The target is a helix-turn-helix transcriptional regulator from Alteromonadales.

Target sequence: MVTTAPINHKSSPHPKHLAVSKLAESSSDRFILEPECKAITALSRQRRWELEREGRFPKRVKLGERTNAWRLSELQAWMESATASRAV

Starting binder sequence: QNLSKKHRRAAKLFAKIVKVIFKGLAHVDDDSDADYAYNMMDRLAPFANGKDDEKKKAKLRKFLDWAIKKGLIGDSKDVRELRRLL

Predicted starting complex, target first:
Amino acid sequence: MVTTAPINHKSSPHPKHLAVSKLAESSSDRFILEPECKAITALSRQRRWELEREGRFPKRVKLGERTNAWRLSELQAWMESATASRAV
Amino acid sequence: QNLSKKHRRAAKLFAKIVKVIFKGLAHVDDDSDADYAYNMMDRLAPFANGKDDEKKKAKLRKFLDWAIKKGLIGDSKDVRELRRLL
Repeated sequence: MVTTAPINHKSSPHPKHLAVSKLAESSSDRFILEPECKAITALSRQRRWELEREGRFPKRVKLGERTNAWRLSELQAWMESATASRAV
Repeated sequence: QNLSKKHRRAAKLFAKIVKVIFKGLAHVDDDSDADYAYNMMDRLAPFANGKDDEKKKAKLRKFLDWAIKKGLIGDSKDVRELRRLL
């Protein structure tokens, strides 16, 4: 029932073996391709492009010239940030 | 920084063309082409900084050709004027 410690100060370079649960390490952080990114964020490509240029959306990872991805953990953090500001 | 009048005009034209490309991408089912367009438009955004970089100009010409071939834009007056300024 351990909640994660976000910590870690980078003293744990292992790719997350430390973490948390094994599940969170392996299956919860992964590359998310464009169709799923749209489904998760509910934003158009244009809006994500604009926000990224403003520093308000996770930078894409270019897995190839024709393949963009995002880390799930970064999209989740973005969603938490967006949720925290909705009371405005 | 002091941008030339030519570079400012080119940047404005590019911004207009980007909007048209995104509109066309809304109808594209091929995410590979859409991701390519997305990446090239981001890569070419520094073009608006006014630097005469022949490599970026060549990439922009190739990108415009590609976008026309894919039906994302037409060979419009805006596209022809942008090419003239490169």

All structures and binding effects described here were predicted computationally, and none was measured.

## Design 1: Ser32→Asp

With Ser32→Asp, in the binder's second helix, the modelled interface deteriorated relative to the starting design. The serine had only grazed the target's Arg66. An aspartate might seem a natural partner for that arginine, but the mutant could not be placed on the target with confidence, so its contacts offered no explanation. The starting design was retained.

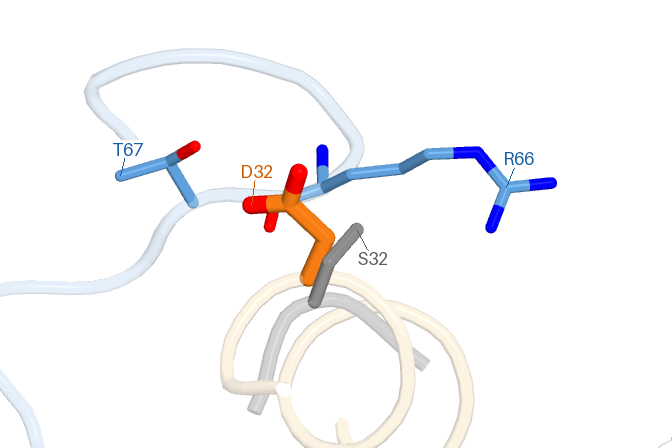
Ser32→Asp near target Arg66 and Thr67, with the old side chain in gray, the new one in orange and the target's residues in blue. Here and below, any dashes link polar atoms that lie close in one sampled model; the description keeps to bonds found in a majority of the models.

## Design 2: Tyr38→Leu

Tyr38→Leu, also in the second helix, improved the modelled interface. The tyrosine had rested against the target's Arg45, Trp49 and Arg60, whereas the leucine lay against just Arg45 and Trp49. A compact hydrophobic side chain may fit more comfortably between the tryptophan ring and the aliphatic stem of Arg45. This became the best design so far, and Leu38 was carried forward.

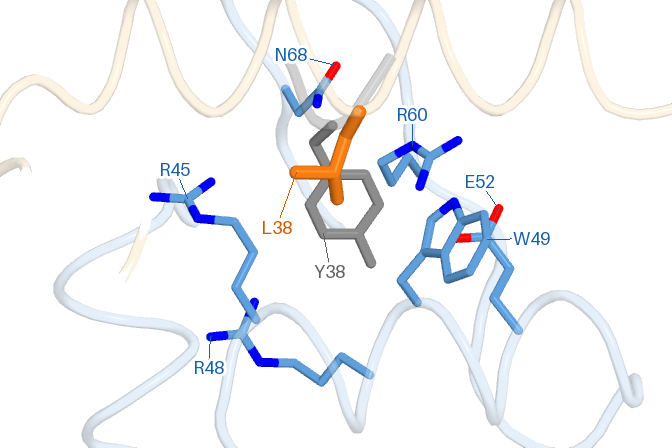
Tyr38→Leu among target residues including Arg45, Trp49 and Arg60.

## Design 3: Ser32→Gly

The modelled interface improved with Ser32→Gly. Like the serine, the glycine made only glancing contact with the target's Arg66, but the binder's nearby Asp30 gained a salt bridge to that arginine. Removing the side chain may have let the start of the helix settle more favorably, which would also fit the result with the larger aspartate. Gly32 joined Leu38 in the best design so far.

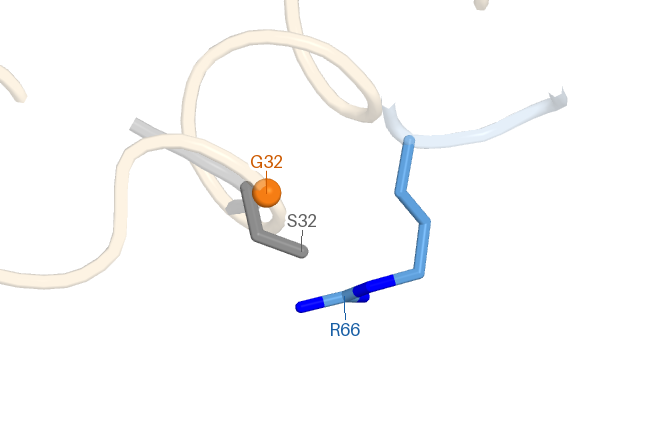
Ser32→Gly beside target Arg66.

## Design 4: Leu25→His

Leu25→His, in the binder's first helix, caused the modelled interface to deteriorate. The leucine had only brushed the target's Arg45, while the histidine lay against it and formed a hydrogen bond. The closer contact did not account for the outcome, although partly burying a polar ring may have cost more than the bond returned. Leu25 stayed.

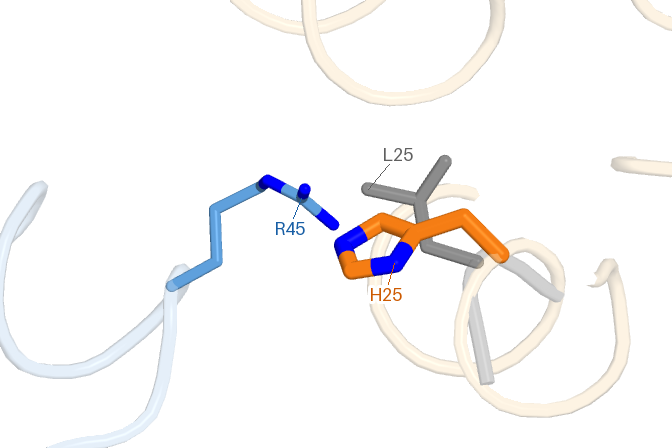
Leu25→His beside target Arg45.

## Design 5: Asp42→Lys

After Asp42→Lys in the second helix, the modelled interface deteriorated sharply. In the best design so far, the aspartate formed a salt bridge with the target's Arg53. The lysine lay against target Trp49 and brought a positive charge close to Arg53, and the binder shifted position.

Binder Val18 and Phe22 came away from Trp49, and binder Asp33 lost its salt bridge to target Arg66. New backbone hydrogen bonds from binder Leu25 and Val28 to target Arg45, and contact between binder Asp30 and Arg66, did not compensate. Charge repulsion probably drove the rearrangement. Asp42 was kept.

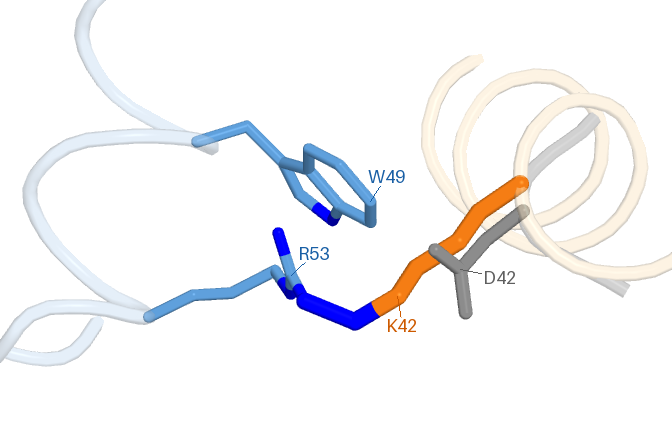
Asp42→Lys near target Trp49 and Arg53, with the old binder laid onto the new pose.

## Design 6: Ala45→Trp

Ala45→Trp, in a binder loop, left the modelled interface essentially unchanged. The alanine had made no consistent contact with the target, and the tryptophan reached across to target Trp49 and Arg53. Meanwhile, binder Leu38 lost contact with target Arg45, and binder Asp42 came close to the similarly charged target Glu52. These changes may have offset the added aromatic surface. The mutation was not carried forward.

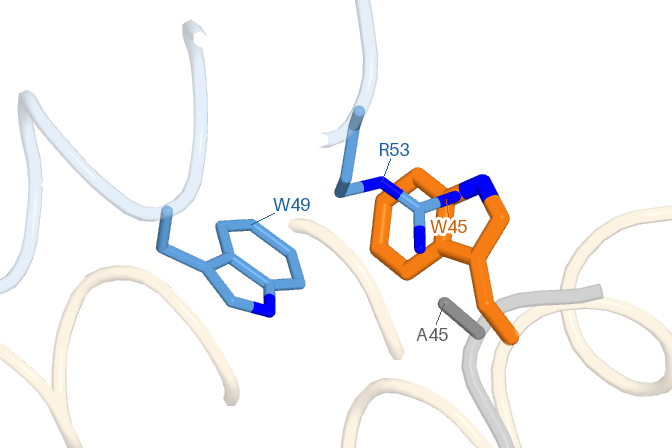
Ala45→Trp beside target Trp49 and Arg53.

## Design 7: Asp31→Asn

The modelled interface held roughly steady under Asp31→Asn, in the second helix. The aspartate's salt bridge with the target's Arg45 gave way to a hydrogen bond from the asparagine, and binder Asp42 lost its salt bridge to target Arg53. A neutral polar group of the same size appeared to serve Arg45 adequately here. With nothing gained overall, Asp31 remained.

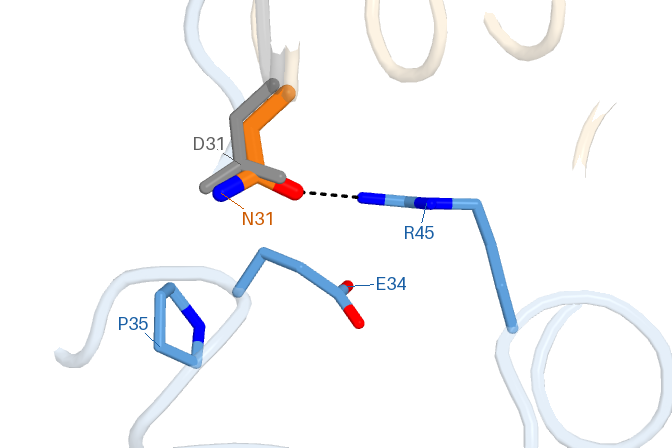
Asp31→Asn near target Glu34, Pro35 and Arg45.

## Design 8: Arg43→His

Arg43→His, in the second helix, made no appreciable difference to the modelled interface. The arginine had formed a salt bridge with the target's Glu65, whereas the shorter histidine found no lasting partner. The bridge between binder Asp30 and target Arg66 also disappeared. Neither ion pair seemed essential in this design, perhaps because water competes well for exposed charges. The best design so far kept Arg43.

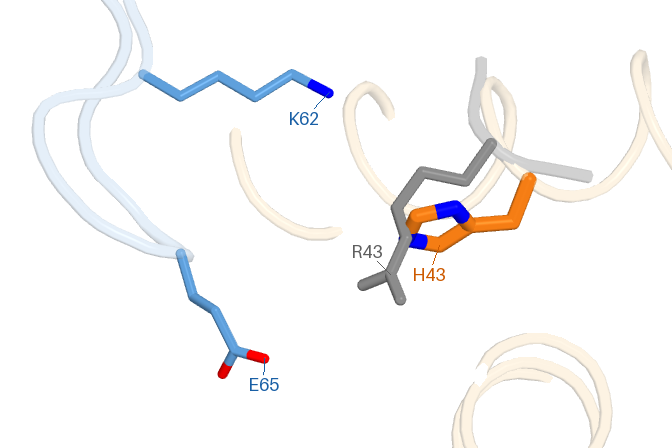
Arg43→His near target Lys62 and Glu65.

## Design 9: Tyr36→Asp

Tyr36→Asp, in the second helix, brought a large deterioration in the modelled interface. The tyrosine had lain against Glu65 and Arg66 in a target loop, and the aspartate replaced that packing with a salt bridge to Arg66.

Neighboring contacts changed too. Binder Asp35 gained a hydrogen bond to target Asn68 and moved away from target Glu34, but lost its salt bridge to target Arg45. Binder Asn39 left target Lys62, while binder Met41 met target Trp49. The broad ring probably supported the loop in a way that a small charged group could not. Tyr36 stayed.

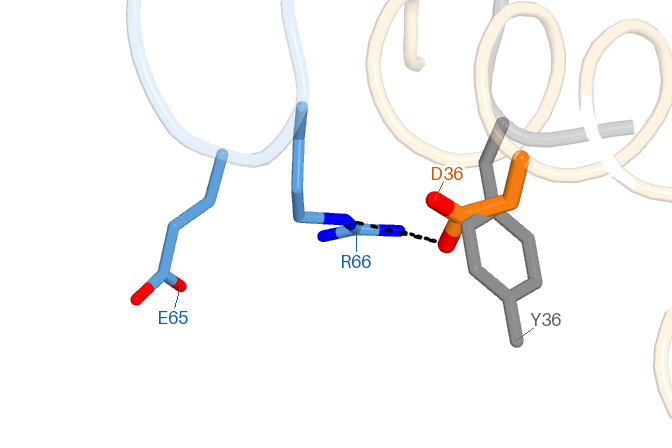
Tyr36→Asp beside target Glu65 and Arg66.

## Design 10: Asp35→His

The modelled interface deteriorated severely with Asp35→His, in the second helix. The aspartate had formed a salt bridge with the target's Arg45, nestled against Arg66 and Asn68, and hydrogen-bonded to the backbone of Asn68, despite sitting near the negative charge of target Glu34. No reliable binding arrangement emerged for the histidine mutant. A bulkier, largely neutral ring was probably a poor substitute in this closely surrounded site, and Asp35 was retained.

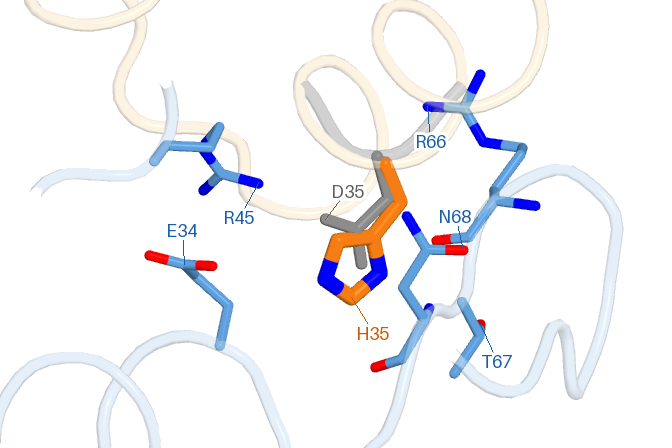
Asp35→His near target Glu34, Arg45, Arg66 and Asn68, with the variant laid onto the earlier design's pose.

## Design 11: Asp35→Glu

Asp35→Glu led to a large deterioration in the modelled interface. Glutamate preserved the charge and added only a methylene group, yet the binder's position on the target became uncertain. Negative charge alone therefore seemed insufficient. The aspartate's short reach may have been what let it engage both target Arg45 and the backbone of target Asn68. The mutation was dropped.

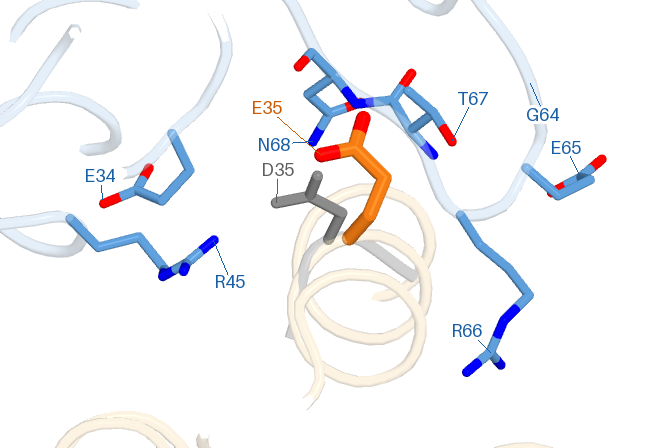
Asp35→Glu near target Glu34, Arg45, Arg66 and Asn68, with the variant laid onto the earlier design's pose.

## Design 12: Asp30→Glu

When Asp30→Glu was made in the loop before the second helix, the modelled interface deteriorated. The aspartate had formed a salt bridge with the target's Arg66, but the longer glutamate made no persistent target contact. Since that bridge had vanished without penalty in design 8, its loss was probably not the whole explanation. Aspartate may also have suited the shape of the loop better, and it was kept.

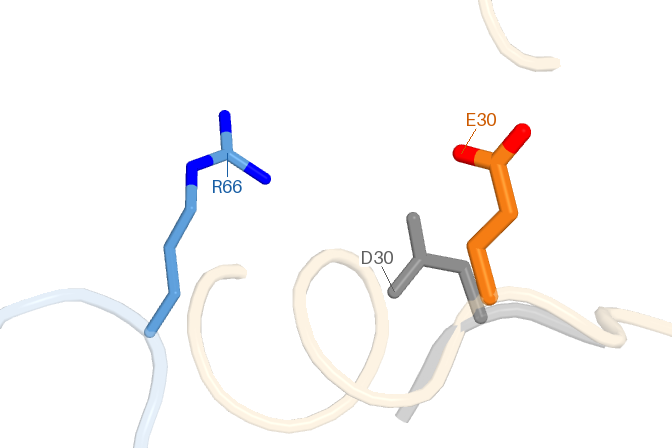
Asp30→Glu near target Arg66.

## Design 13: Ala34→Gln

Ala34→Gln, in the second helix, made the modelled interface deteriorate. The alanine had sat against the target's Arg45. The glutamine kept that contact and added a hydrogen bond, but binder Val18 lost touch with target Trp49. The longer side chain may have propped the binder away from the tryptophan, trading hydrophobic packing for a polar contact. Ala34 remained.

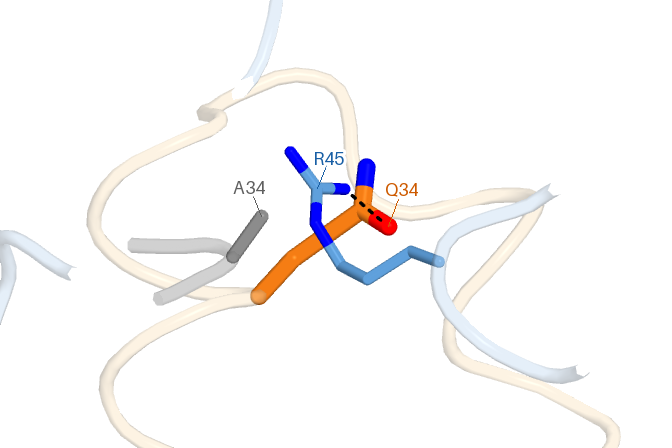
Ala34→Gln beside target Arg45.

## Design 14: Asp35→Arg

With Asp35→Arg, the modelled interface deteriorated steeply. An arginine could in principle have paired with the target's Glu34, but it also put a long, positive side chain where the aspartate had met target Arg45 and Arg66. The prediction gave no dependable placement for this binder, so crowding and repulsion were only plausible causes. Asp35 stayed in the best design so far.

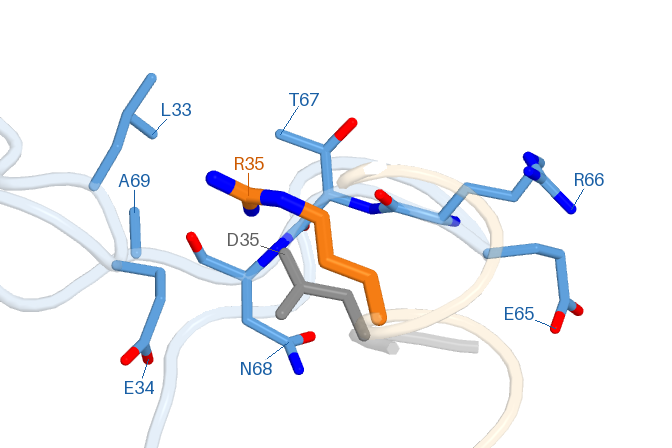
Asp35→Arg near target Glu34, Arg66 and Asn68, with the variant laid onto the earlier design's pose.

## Design 15: Phe22→Val

Following Phe22→Val in the first helix, the modelled interface improved. The phenylalanine had spanned the target's Arg45, Gln46 and Trp49, while the valine touched only Gln46 and Trp49. Binder Leu25 now settled against Arg45, and binder Asn39 gained a hydrogen bond to the backbone of target Gly64. The smaller hydrophobic side chain may have allowed a snugger fit across the interface. Val22 was carried forward with Gly32 and Leu38 as the best design so far.

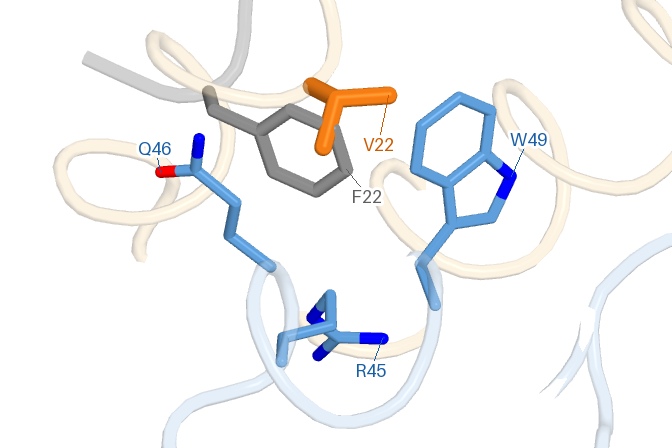
Phe22→Val beside target Arg45, Gln46 and Trp49.

## Design 16: Val18→Tyr

Val18→Tyr, also in the first helix, caused a deterioration in the modelled interface. Both side chains rested against the target's Trp49, so the contacts did not explain the difference. The larger ring found no additional partner and may simply have been harder to accommodate. Val18 was retained.

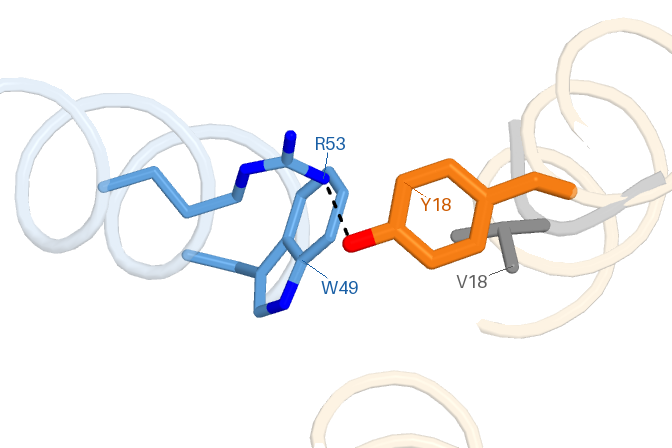
Val18→Tyr near target Trp49 and Arg53.

## Design 17: Arg43→Phe

The modelled interface deteriorated on making Arg43→Phe. The salt bridge to the target's Glu65 was lost, and the phenylalanine formed no stable target contact in its place. Histidine had given up the same bridge without a clear cost, though before Val22 was introduced. The difference could reflect that changed background, or a poorer tolerance for a nonpolar ring at this position. Arg43 stayed.

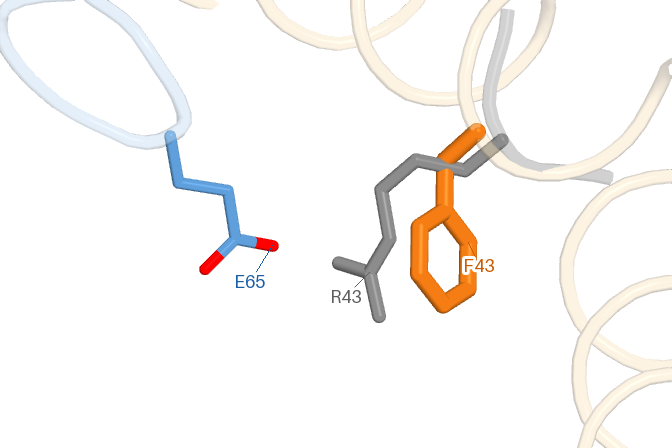
Arg43→Phe near target Glu65.

## Design 18: Asp35→His

Asp35→His, this time in the binder carrying Val22, produced a large deterioration in the modelled interface. The histidine hydrogen-bonded to the target's Glu34, still lay against Arg66 and Asn68, and kept the bond to the Asn68 backbone. However, the salt bridge to target Arg45 was gone, the binder shifted, and binder Leu25 and Leu38 both lost contact with Arg45. Relieving the like-charge pairing with Glu34 apparently could not repay the disruption around that arginine. Asp35 was kept.

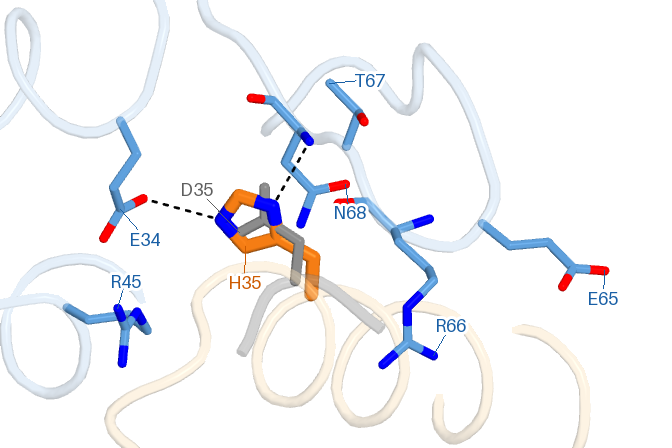
Asp35→His among target residues including Glu34, Arg45, Arg66 and Asn68.

## Design 19: Asn39→Thr

Under Asn39→Thr, in the second helix, the modelled interface deteriorated. The asparagine had hydrogen-bonded to the target's Arg60 and Asn68 and to the backbone of Gly64 and Glu65, while leaning against Lys62. Threonine kept only the Lys62 contact, and binder Arg43 lost its salt bridge to Glu65. A short, branched side chain with a hydroxyl probably could not reproduce the amide's reach or its arrangement of donor and acceptor groups. Asn39 remained.

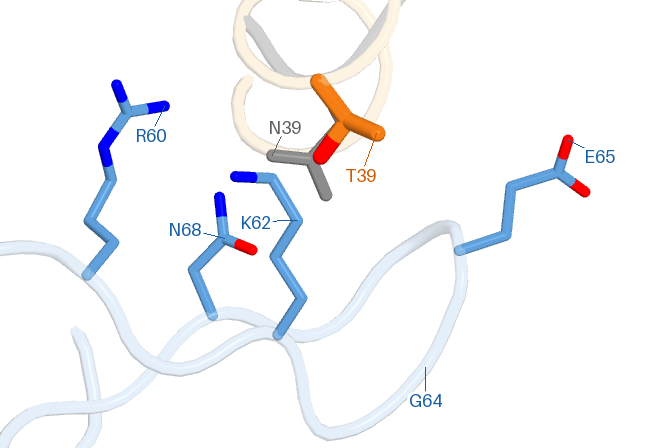
Asn39→Thr among target Arg60, Lys62, Gly64, Glu65 and Asn68.

## The final design

Design 15 was the best overall, combining Phe22→Val, Ser32→Gly and Tyr38→Leu. Its modelled interface was greatly improved over that of the starting design and was predicted with confidence.

Final binder sequence: QNLSKKHRRAAKLFAKIVKVIVKGLAHVDDDGDADYALNMMDRLAPFANGKDDEKKKAKLRKFLDWAIKKGLIGDSKDVRELRRLL

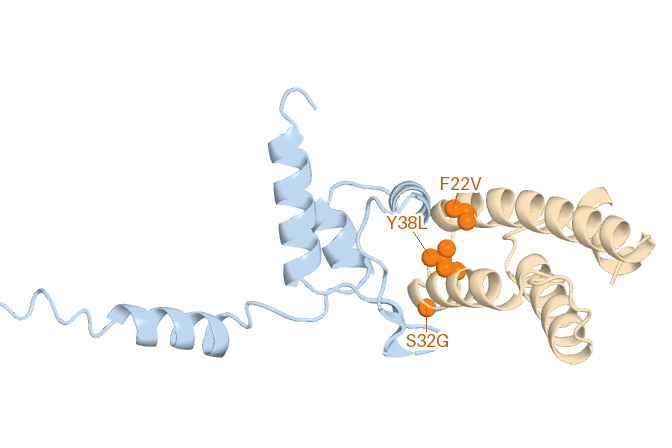
The whole final complex, with the target in pale blue, the binder in pale orange and the side chains that differ from the start as orange spheres.

## What the target wanted from a binder

The predictions favored compact hydrophobic side chains against the target helix bearing Arg45, Gln46 and Trp49. Binder Val18, Val22, Leu25, Ala34 and Leu38 covered this surface. The smaller residues did better than aromatic ones at positions 18, 22 and 38, and polar replacements at 25 and 34 did worse despite adding hydrogen bonds.

Around the target's stretch from Arg60 to Asn68, the predictions favored particular shapes as well as charges. Binder position 35 was the least tolerant of those explored repeatedly, with aspartate far ahead of glutamate, histidine and arginine. Asn39 supplied a hydrogen-bond network, and Tyr36 provided a broad surface against target Glu65 and Arg66. Glycine was preferred at binder position 32, and aspartate over glutamate at 30.

Binder Asp31, Asp33 and Asp42 complemented the target's basic residues, pairing in the final model with Arg45, Arg66, and Arg60 and Lys62, respectively. Binder Arg43 paired with target Glu65. Some of these charges were negotiable, since asparagine at 31 and histidine at 43 were tolerated. The predictions argued most strongly against a positive charge at binder position 42, a small acid in place of Tyr36, and enlarging Asp35.